# Mutations in a minibinder designed against a YrdC-like domain

## The starting design

The starting design was a 79-residue minibinder modelled against a bacterial YrdC-like domain-containing protein.

Target sequence: MSVILTQTDTTVGFLSQNSRELYEIKSRPQTKPFIKVFRDFKSFINDFKRVPNSRKNLVRRSKKTSFIINNFSFRVALLPLNSQILRDAPWFYSTSANRSGERFDRDFCESKADIIVENIELLVENASSKLLRINSKKLRRLR

Starting binder sequence: VKRRKKRKVRIRIYTFSFEDPNGQLYRVRFKTPSDSKSARSEILSIALRLMALLGASSSGVKIEVEPEEREVEEEEEVE

The two are predicted to dock like this:
Amino acid sequence: MSVILTQTDTTVGFLSQNSRELYEIKSRPQTKPFIKVFRDFKSFINDFKRVPNSRKNLVRRSKKTSFIINNFSFRVALLPLNSQILRDAPWFYSTSANRSGERFDRDFCESKADIIVENIELLVENASSKLLRINSKKLRRLR
Amino acid sequence: VKRRKKRKVRIRIYTFSFEDPNGQLYRVRFKTPSDSKSARSEILSIALRLMALLGASSSGVKIEVEPEEREVEEEEEVE
């Protein structure tokens, strides 16, 4: 099991613990990291210790929001269904299910995934997450 | 000198389908280059966990397996 195609809390996504597979599917420059999506706040804190104390509540409470601290990009998944899929692992690298710079194409995405998990009505494009760069003093919205 | 050769590879497509208590249909589809016990175990584990989280009954579970042939290209060194 390597690449999962599923509805996420934001977009339809490719998920993998192996970022190499995602770079291959997306034809994405290796300089552009994927977002690491954690199944819950506990799993995030166990993995990443460098969140400023003043920002922990922001991370814990935010919905559909991804963060950058230094060069680490992440999100804590809060949606019931997609976060439930993530319960088997503490995190996955995640990227939108599309060719880079293109819109969702179901045939392309199904051809690239090893595992497809869907509710038959729910593989639809949704808005991408909000993206914030943060440190202890500053917060900047990047999208 | 390297040459490309084509060979046919059999893959399997496992489809695991079930309904949650609200009648919503779910589908887990898994592609594997072989019909291995580890591949079957992995998809079953994912499907069972999803069913447990959704409160789905095992009585409506359906598992289908479909063979699919693909042509793949491999590079070989040729003297």
């Amino acid at each position: 099991m390597s690449v999962i195609l599923t509805q996420t809390d934001t977009t339809v996504g490719f998920l993998s613990q192996n970022s190499r597979e995602l770079y291959e599917i997306k034809s994405r420059p290796q300089t552009k990291p994927f977002i690491k999506v954690f199944r819950d706040f506990k799993s995030f804190i166990n993995d990443f210790k460098r969140v400023p104390n003043s920002r922990k509540n922001l991370v814990r409470r935010s919905k559909k929001t991804s963060f950058i601290i230094n060069n680490f990009s992440f999100r804590v998944a809060l949606l019931p269904l997609n976060s439930q899929i993530l319960r088997d692992a503490p995190w996955f690298y995640s990227t939108s299910a599309n060719r880079s710079g293109e819109r969702f194409d179901r045939d392309f995405c199904e051809s690239k995934a090893d595992i497809i998990v869907e509710n038959i009505e729910l593989l639809v494009e949704n808005a991408s997450s909000k993206l914030l760069r943060i440190n202890s003093k500053k917060l900047r919205r990047l999208r | 000198v390297k040459r490309r050769k084509k060979r046919k590879v059999r893959i399997r497509i496992y489809t695991f389908s079930f309904e949650d208590p609200n009648g919503q249909l779910y589908r887990v589809r898994f592609k594997t280059p072989s019909d291995s016990k580890s591949a079957r175990s992995e998809i079953l584990s994912i499907a069972l966990r999803l069913m447990a989280l959704l409160g789905a009954s095992s009585s409506g579970v359906k598992i289908e397996v479909e063979p699919e042939e693909r042509e793949v290209e491999e590079e070989e060194e040729v003297e």

All structures and outcomes described here were computed, and no affinity was measured.

The binder laid its second strand alongside an exposed strand of the target. Binder Leu25, Arg27, Arg29 and Lys31 formed backbone hydrogen bonds with target Ile120, Glu118, Ile116 and Asp114, respectively. Binder Val28 and Phe30 rested against target Val117 and Ile115, while Arg27 and Arg29 formed salt bridges with target Glu118 and Glu110. The binder's helix covered a neighbouring target helix, where binder Arg49 paired with target Asp88 and binder Leu53 lay against target Gln84 and Arg87.

Each design was made from, and compared with, the best one so far, called the current lead. Mutations and headings refer to binder residues.

## Design 1: Lys31 to Ala

The Lys31 to Ala variant had lower predicted affinity than the starting design. Lys31, at one end of the paired strand, had hydrogen-bonded to the backbone of target Glu110 as well as pairing with Asp114. With alanine, the model could not place the binder reliably. A methyl side chain cannot donate a hydrogen bond, so this end of the strand may have lost an anchor.

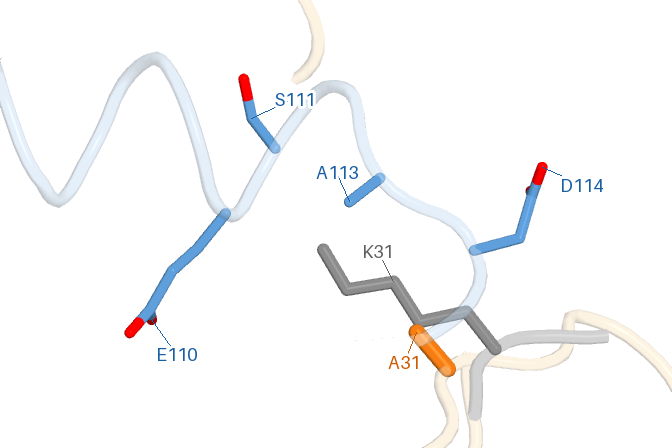
Lys31 to Ala near target Glu110 and Asp114, with the old side chain in gray, the new one in orange and target residues in blue. Only one of the repeated predictions is pictured each time, with dashes for its possible hydrogen bonds; the text goes by what most predictions agree on, which may be fewer bonds.

## Design 2: Lys31 to Asn

Lys31 to Asn was predicted to improve binding greatly. Asparagine kept the backbone pairing with target Asp114 and hydrogen-bonded to the backbone of Ala113 in place of Glu110. Binder Ile43 also came into contact with target Met1. A short amide may secure this target loop with less loss of freedom than a long, flexible lysine, while offering the polar group that alanine lacks. This design became the current lead.

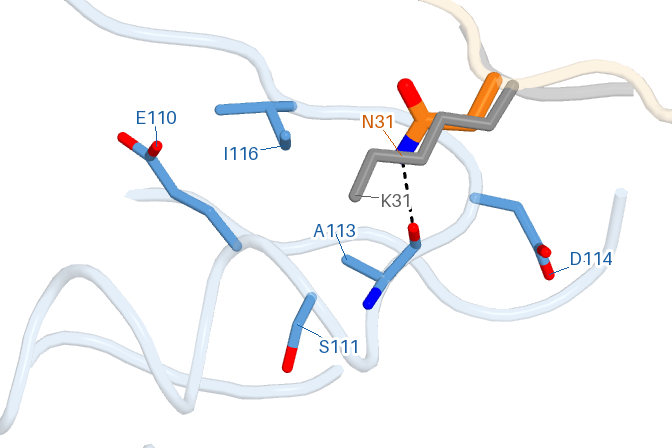
Lys31 to Asn beside target Glu110, Ala113 and Asp114.

## Design 3: Arg29 to Asn, Phe30 to Lys and Glu75 to Asp

According to the model, combining Arg29 to Asn, Phe30 to Lys and Glu75 to Asp severely impaired recognition of the target. Asn29 stayed paired with target Ile116 but lost the salt bridge to Glu110. Lys30 lay against target Asp114 and Ile115, putting a charge where phenylalanine had covered Met1 and Ile115. Position 75, on the third strand, had no lasting contact in either form. The binder shifted, and Asn31 lost its bond to target Ala113. Either second-strand mutation could have been responsible, but their effects were not separated.

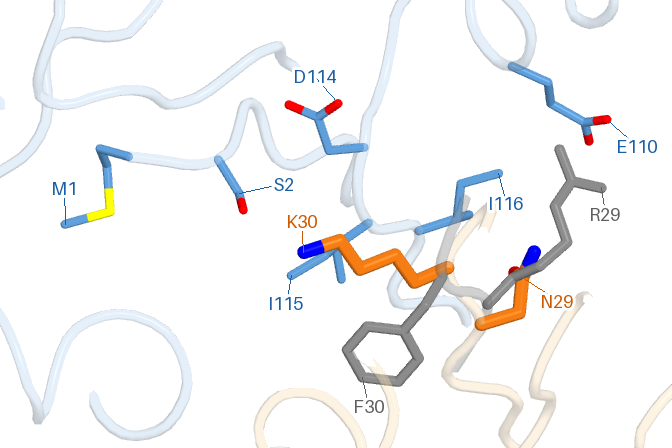
Arg29 to Asn and Phe30 to Lys near target Met1, Glu110, Ile115 and Ile116.

## Design 4: Phe30 to Pro, Asn31 to Arg and Glu42 to His

This design combined Phe30 to Pro, Asn31 to Arg and Glu42 to His. Predicted binding was sharply diminished. Pro30 and, in the helix, His42 lost the contacts their predecessors had made, including those with target Met1. Arg31 formed salt bridges with target Glu21 and Asp114 but no longer paired through its backbone. The strand slipped out of register, with binder Leu25 bonding to target Glu118 instead of Ile120. Proline lacks a backbone NH and suits strands poorly, making it a plausible, though unproven, cause.

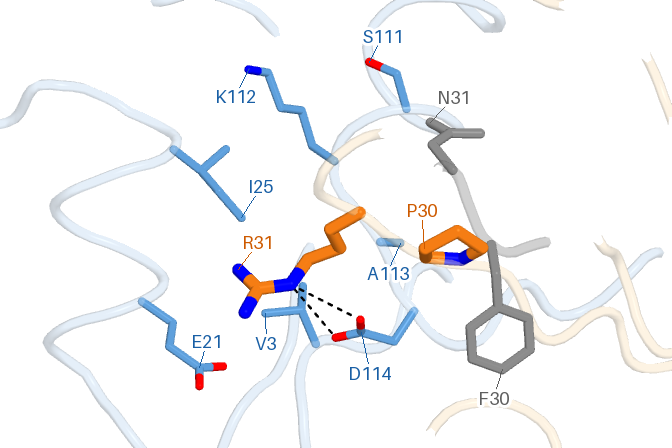
Phe30 to Pro and Asn31 to Arg near target Glu21, Ala113 and Asp114, with the old binder superimposed on the new pose.

## Design 5: Leu53 to His

After Leu53 to His, the binder was expected to bind much more loosely. In the current lead, this helix leucine rested against target Arg87, whereas histidine met Gln84 instead. A rigid, polar ring probably fitted the target helix less well than the branched hydrocarbon.

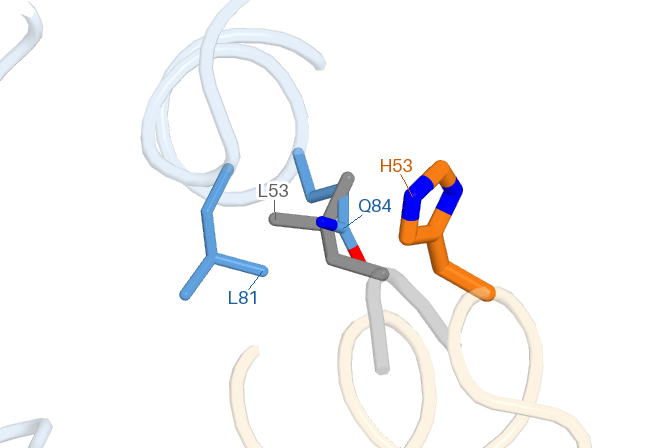
Leu53 to His near target Leu81 and Gln84, with the old binder superimposed on the new pose.

## Design 6: Leu54 to Tyr

The binder carrying Leu54 to Tyr was computed to bind far more weakly than the current lead. Leu54, in the helix, had touched target Gln84. No dependable placement emerged for the variant, so its contacts could not be read. The larger ring may have been hard to accommodate where the helices met.

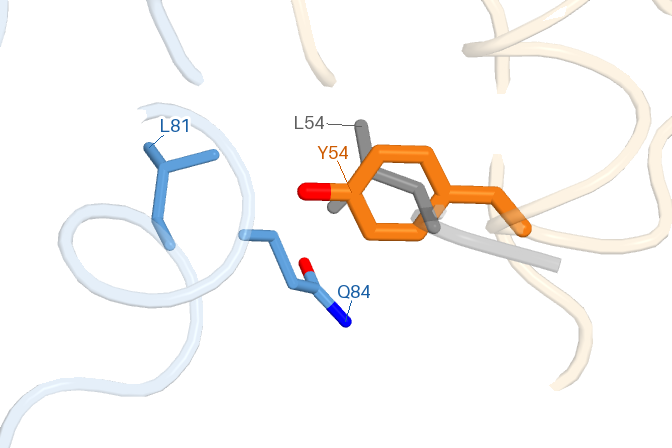
Leu54 to Tyr near target Leu81 and Gln84, with the variant superimposed on the earlier pose.

## Design 7: Phe30 to Val

For Phe30 to Val, predicted affinity was similar to that of the current lead. Phenylalanine had covered target Met1 and Ile115, while valine only grazed Asp114 and Ile115. Binder Ile43 left target Met1 and, with Ile46 and Ala47, closed onto Ile115. The helix thus appeared to compensate for the missing ring, and valine is itself well suited to strands. The mutation was not retained at this stage.

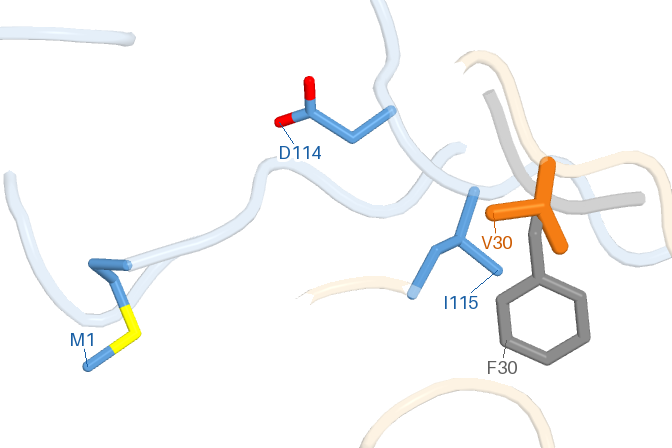
Phe30 to Val beside target Met1, Asp114 and Ile115.

## Design 8: Arg4 to Glu

Arg4 to Glu was predicted to impair binding severely. Arg4, on the first strand, had no persistent contact with the target, yet the charge reversal left the model unable to settle on a binding position. The contacts did not explain this result.

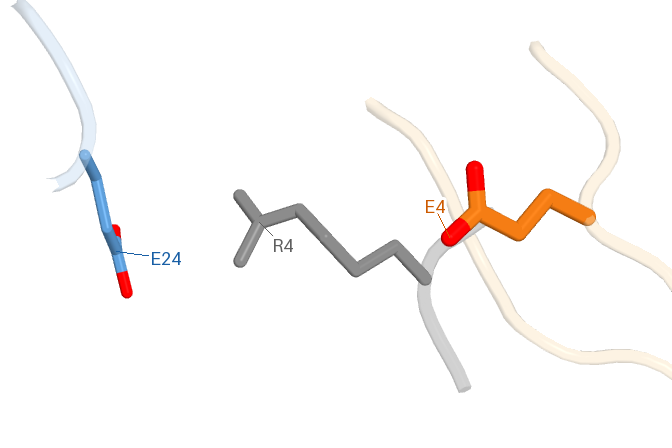
Arg4 to Glu with target Glu24, the variant being superimposed on the earlier pose.

## Design 9: Leu25 to Met, Leu54 to Tyr and Arg70 to Met

In the model, Leu25 to Met, Leu54 to Tyr and Arg70 to Met together made recognition of the target much poorer. Met25 preserved both backbone pairing and packing with target Ile120. Tyr54 exchanged the leucine's contact with target Gln84 for a hydrogen bond to Asn82. Met70, on the third strand, lost a faint contact with target Glu110 and Ser111, while binder Glu42 gained a salt bridge to target Arg87. Tyr54 was the likeliest cause, having been strongly unfavorable alone.

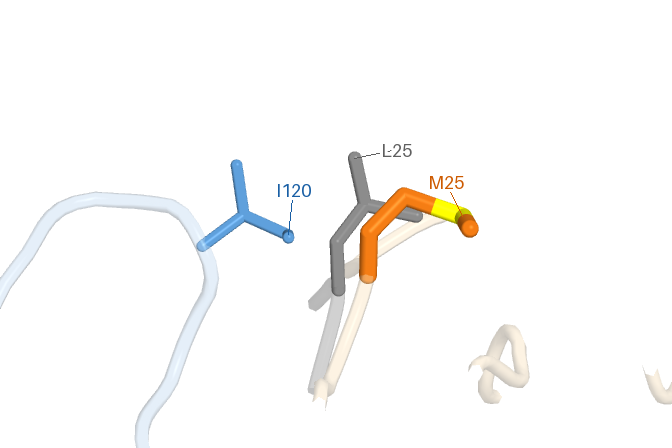
Leu25 to Met beside target Ile120.

## Design 10: Tyr26 to Thr

Here Tyr26 to Thr was examined, and modelled binding was enhanced. Tyrosine had projected from the paired strand onto target Leu81 and Asn119, whereas threonine only brushed Glu118 and Asn119. Binder Leu50, however, gained contact with target Asp88. Threonine favors strands, and removing the ring may have let the binder's helix seat better. This design became the current lead, carrying Asn31 and Thr26.

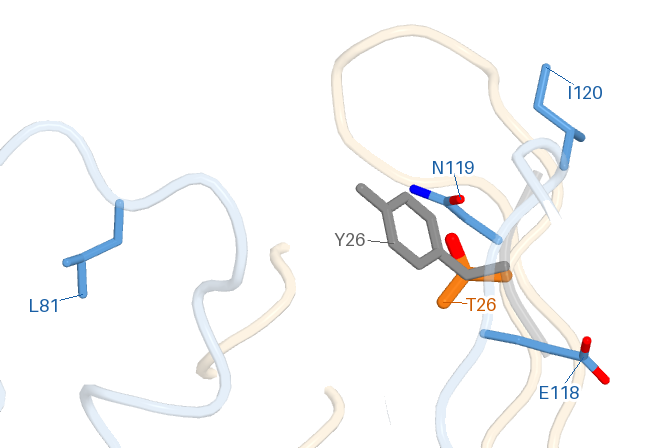
Tyr26 to Thr near target Leu81, Glu118 and Asn119.

## Design 11: Phe30 to Val, Ile43 to Tyr and Ile46 to Gln

After Phe30 to Val, Ile43 to Tyr and Ile46 to Gln, the binder was predicted to bind more tightly. Val30 again gave up the ring's packing and only skimmed target Asp114 and Ile115. In the helix, Tyr43 lay against target Ser2 and Asp114, where isoleucine had touched Met1. Ile46 had made only marginal contact with target Met1 and Ile115, but Gln46 hydrogen-bonded to Ser2 and Asp88 while resting against Ile115.

Glutamine's methylenes and amide tip seemed suited to a hydrophobic spot with a polar rim. Val30 had been neutral in an earlier lead, which pointed toward the helix mutations, but neither was isolated. All three were carried forward in the new lead.

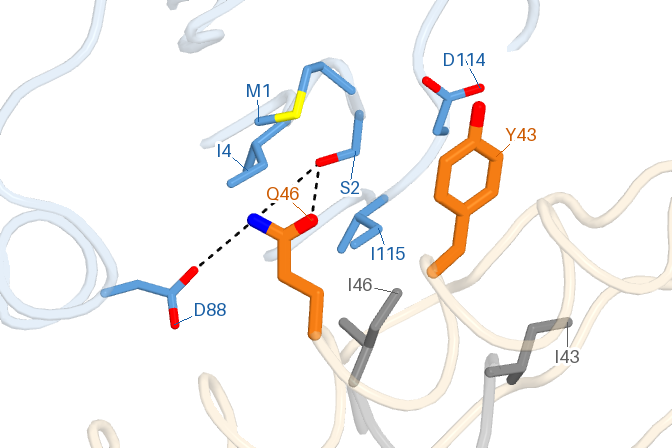
Ile43 to Tyr and Ile46 to Gln near target Ser2, Asp88, Asp114 and Ile115.

## Design 12: Gln24 to Glu

With Gln24 to Glu, the binder was expected to bind about as strongly as the current lead. At the end of the paired strand, contact with target Glu121 gave way to a hydrogen bond with Asn119. The exchange was apparently even, and Gln24 was kept.

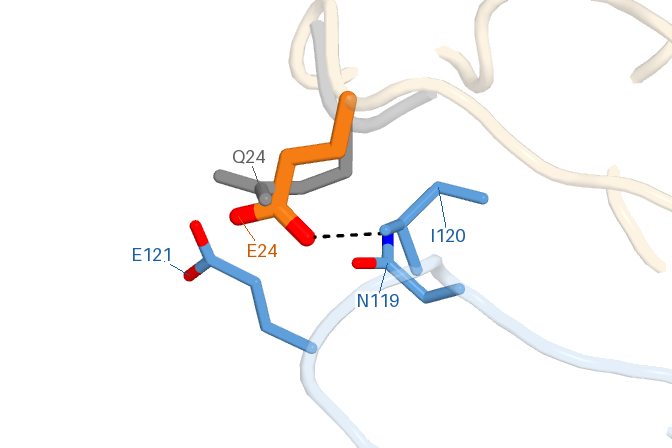
Gln24 to Glu near target Asn119 and Glu121.

## Design 13: Arg70 to Met

The Arg70 to Met variant roughly matched the current lead in predicted affinity. Both side chains lay against target Ser111, and binder Gln24 gained a hydrogen bond to target Asn119. The charge at position 70 therefore seemed dispensable, consistent with Tyr54 having caused the loss in design 9. Arg70 remained.

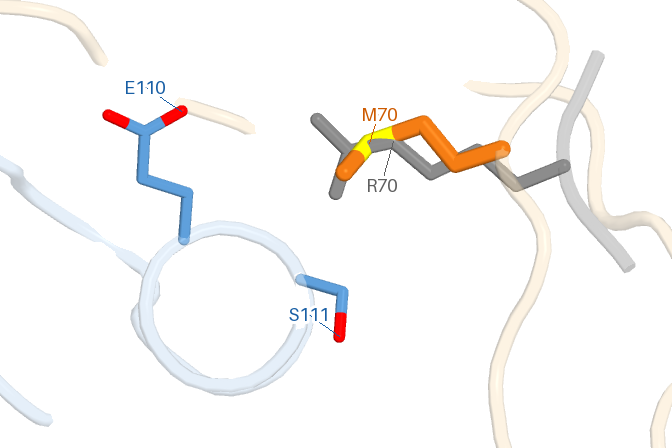
Arg70 to Met beside target Glu110 and Ser111.

## Design 14: Val28 to Ile

Val28 to Ile made little difference to computed binding. Both residues sat against target Val117 in the middle of the paired strand. Each is hydrophobic and beta-branched, and the extra carbon found no new partner. Val28 was kept.

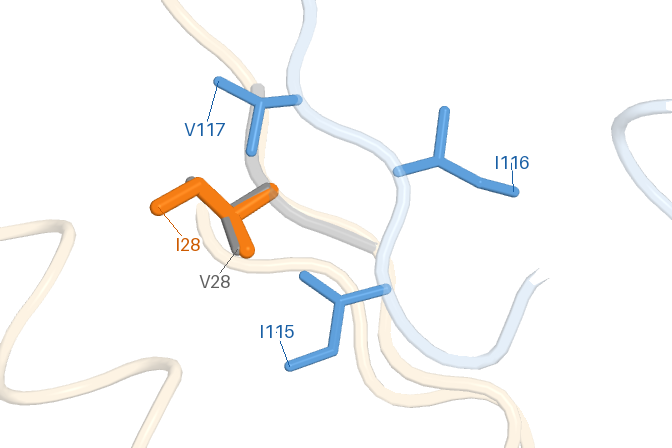
Val28 to Ile beside target Ile115, Ile116 and Val117.

## Design 15: Leu53 to Arg

The model indicated that Leu53 to Arg impaired recognition of the target. Leucine had lain across target Arg87 and Asp88. Arginine still touched Arg87, hydrogen-bonded to the backbone of Gln84 and formed a salt bridge with Asp88. However, target Asp88 lost its hydrogen bond with binder Gln46 and its contact with Leu50. The new interactions apparently did not repay those displaced.

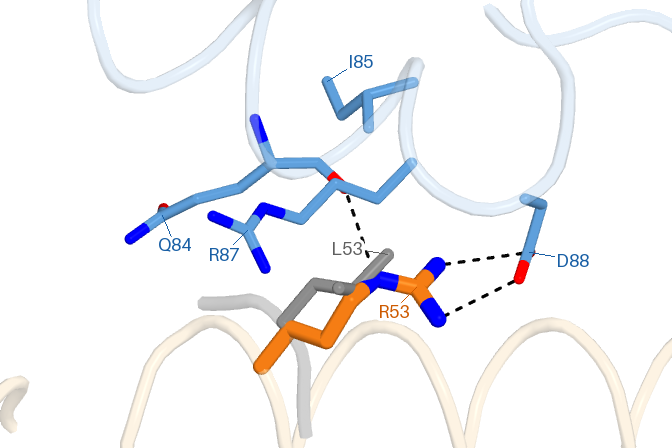
Leu53 to Arg near target Gln84, Arg87 and Asp88.

## Design 16: Leu53 to Asp

This design tested Leu53 to Asp, which reduced predicted binding. Aspartate formed a salt bridge with target Arg87 but sat close to the similarly charged Asp88. Binder Leu54 gained contact with target Gln84, while Gln46 and Leu50 again lost theirs with Asp88. Since histidine, arginine and aspartate all fell short, position 53 probably needed nonpolar packing more than a polar partner.

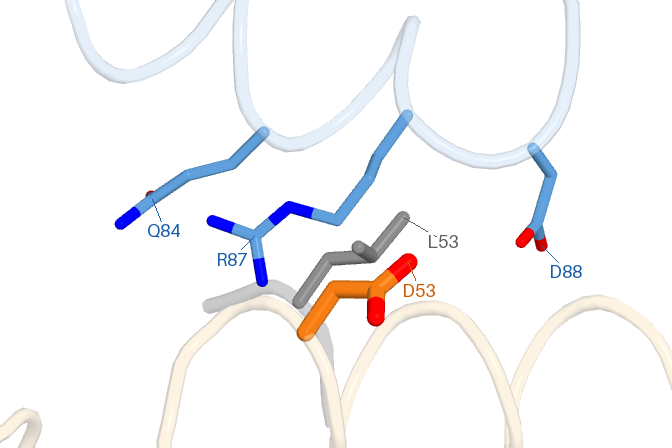
Leu53 to Asp near target Gln84, Arg87 and Asp88.

## Design 17: Gln46 to Tyr

After Gln46 to Tyr, the binder was modelled as binding more loosely. Tyrosine lay against target Ser2, Ile4, Asp88 and Ile115 and kept a hydrogen bond to Asp88. The hydrogen bond to target Ser2 was lost, as was binder Tyr43's contact with that residue. Broader packing evidently did not replace glutamine's bridge between Ser2 and Asp88.

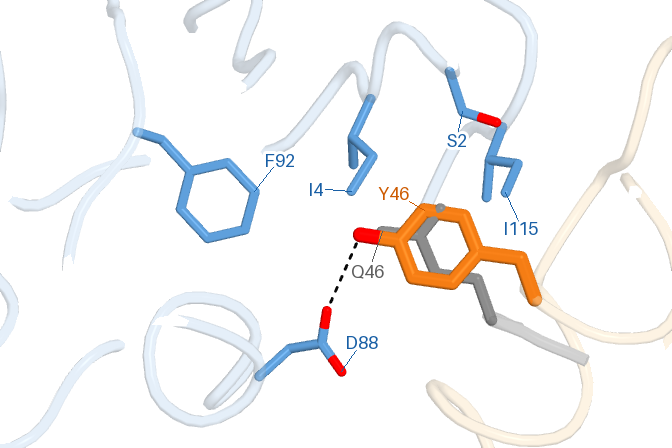
Gln46 to Tyr near target Ser2, Ile4, Asp88 and Ile115.

## The final design

Design 11 was the best overall, carrying Tyr26 to Thr, Phe30 to Val, Lys31 to Asn, Ile43 to Tyr and Ile46 to Gln. Its interface was modelled with confidence, and its predicted binding far exceeded that of the starting design.

Final binder sequence: VKRRKKRKVRIRIYTFSFEDPNGQLTRVRVNTPSDSKSARSEYLSQALRLMALLGASSSGVKIEVEPEEREVEEEEEVE

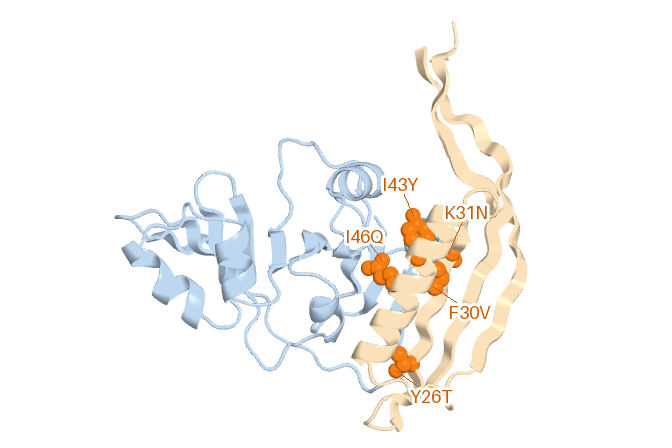
The final complex, with the target in pale blue, the binder in pale orange and side chains that differ from the start as orange spheres.

## What the predictions favor against this target

The predictions favored a binder strand paired in register with target Asp114 to Ile120, through binder positions 25, 27, 29 and 31. Asparagine was preferred at 31, where it reached the backbone of the target loop, and threonine outperformed tyrosine at 26. Valine or isoleucine served at 28, and phenylalanine or valine at 30. Every lead kept Arg29 opposite target Glu110, while positions 24 and 70 tolerated the substitutions tried alone.

On the binder's helix, the favored arrangement had Tyr43 near target Ser2 and Asp114, Gln46 bridging target Ser2 and Asp88, and Arg49 paired with that aspartate. Leu50 and Leu53 supplied nonpolar cover for the target helix.

The predictions argued against alanine at 31, polar or charged residues at 53, tyrosine at 46 or 54 and, for unclear reasons, glutamate at 4. Proline or lysine at 30 was also suspect, although each was seen only alongside other mutations. New salt bridges did not rescue designs that disturbed the strand pairing or the contacts around target Asp88.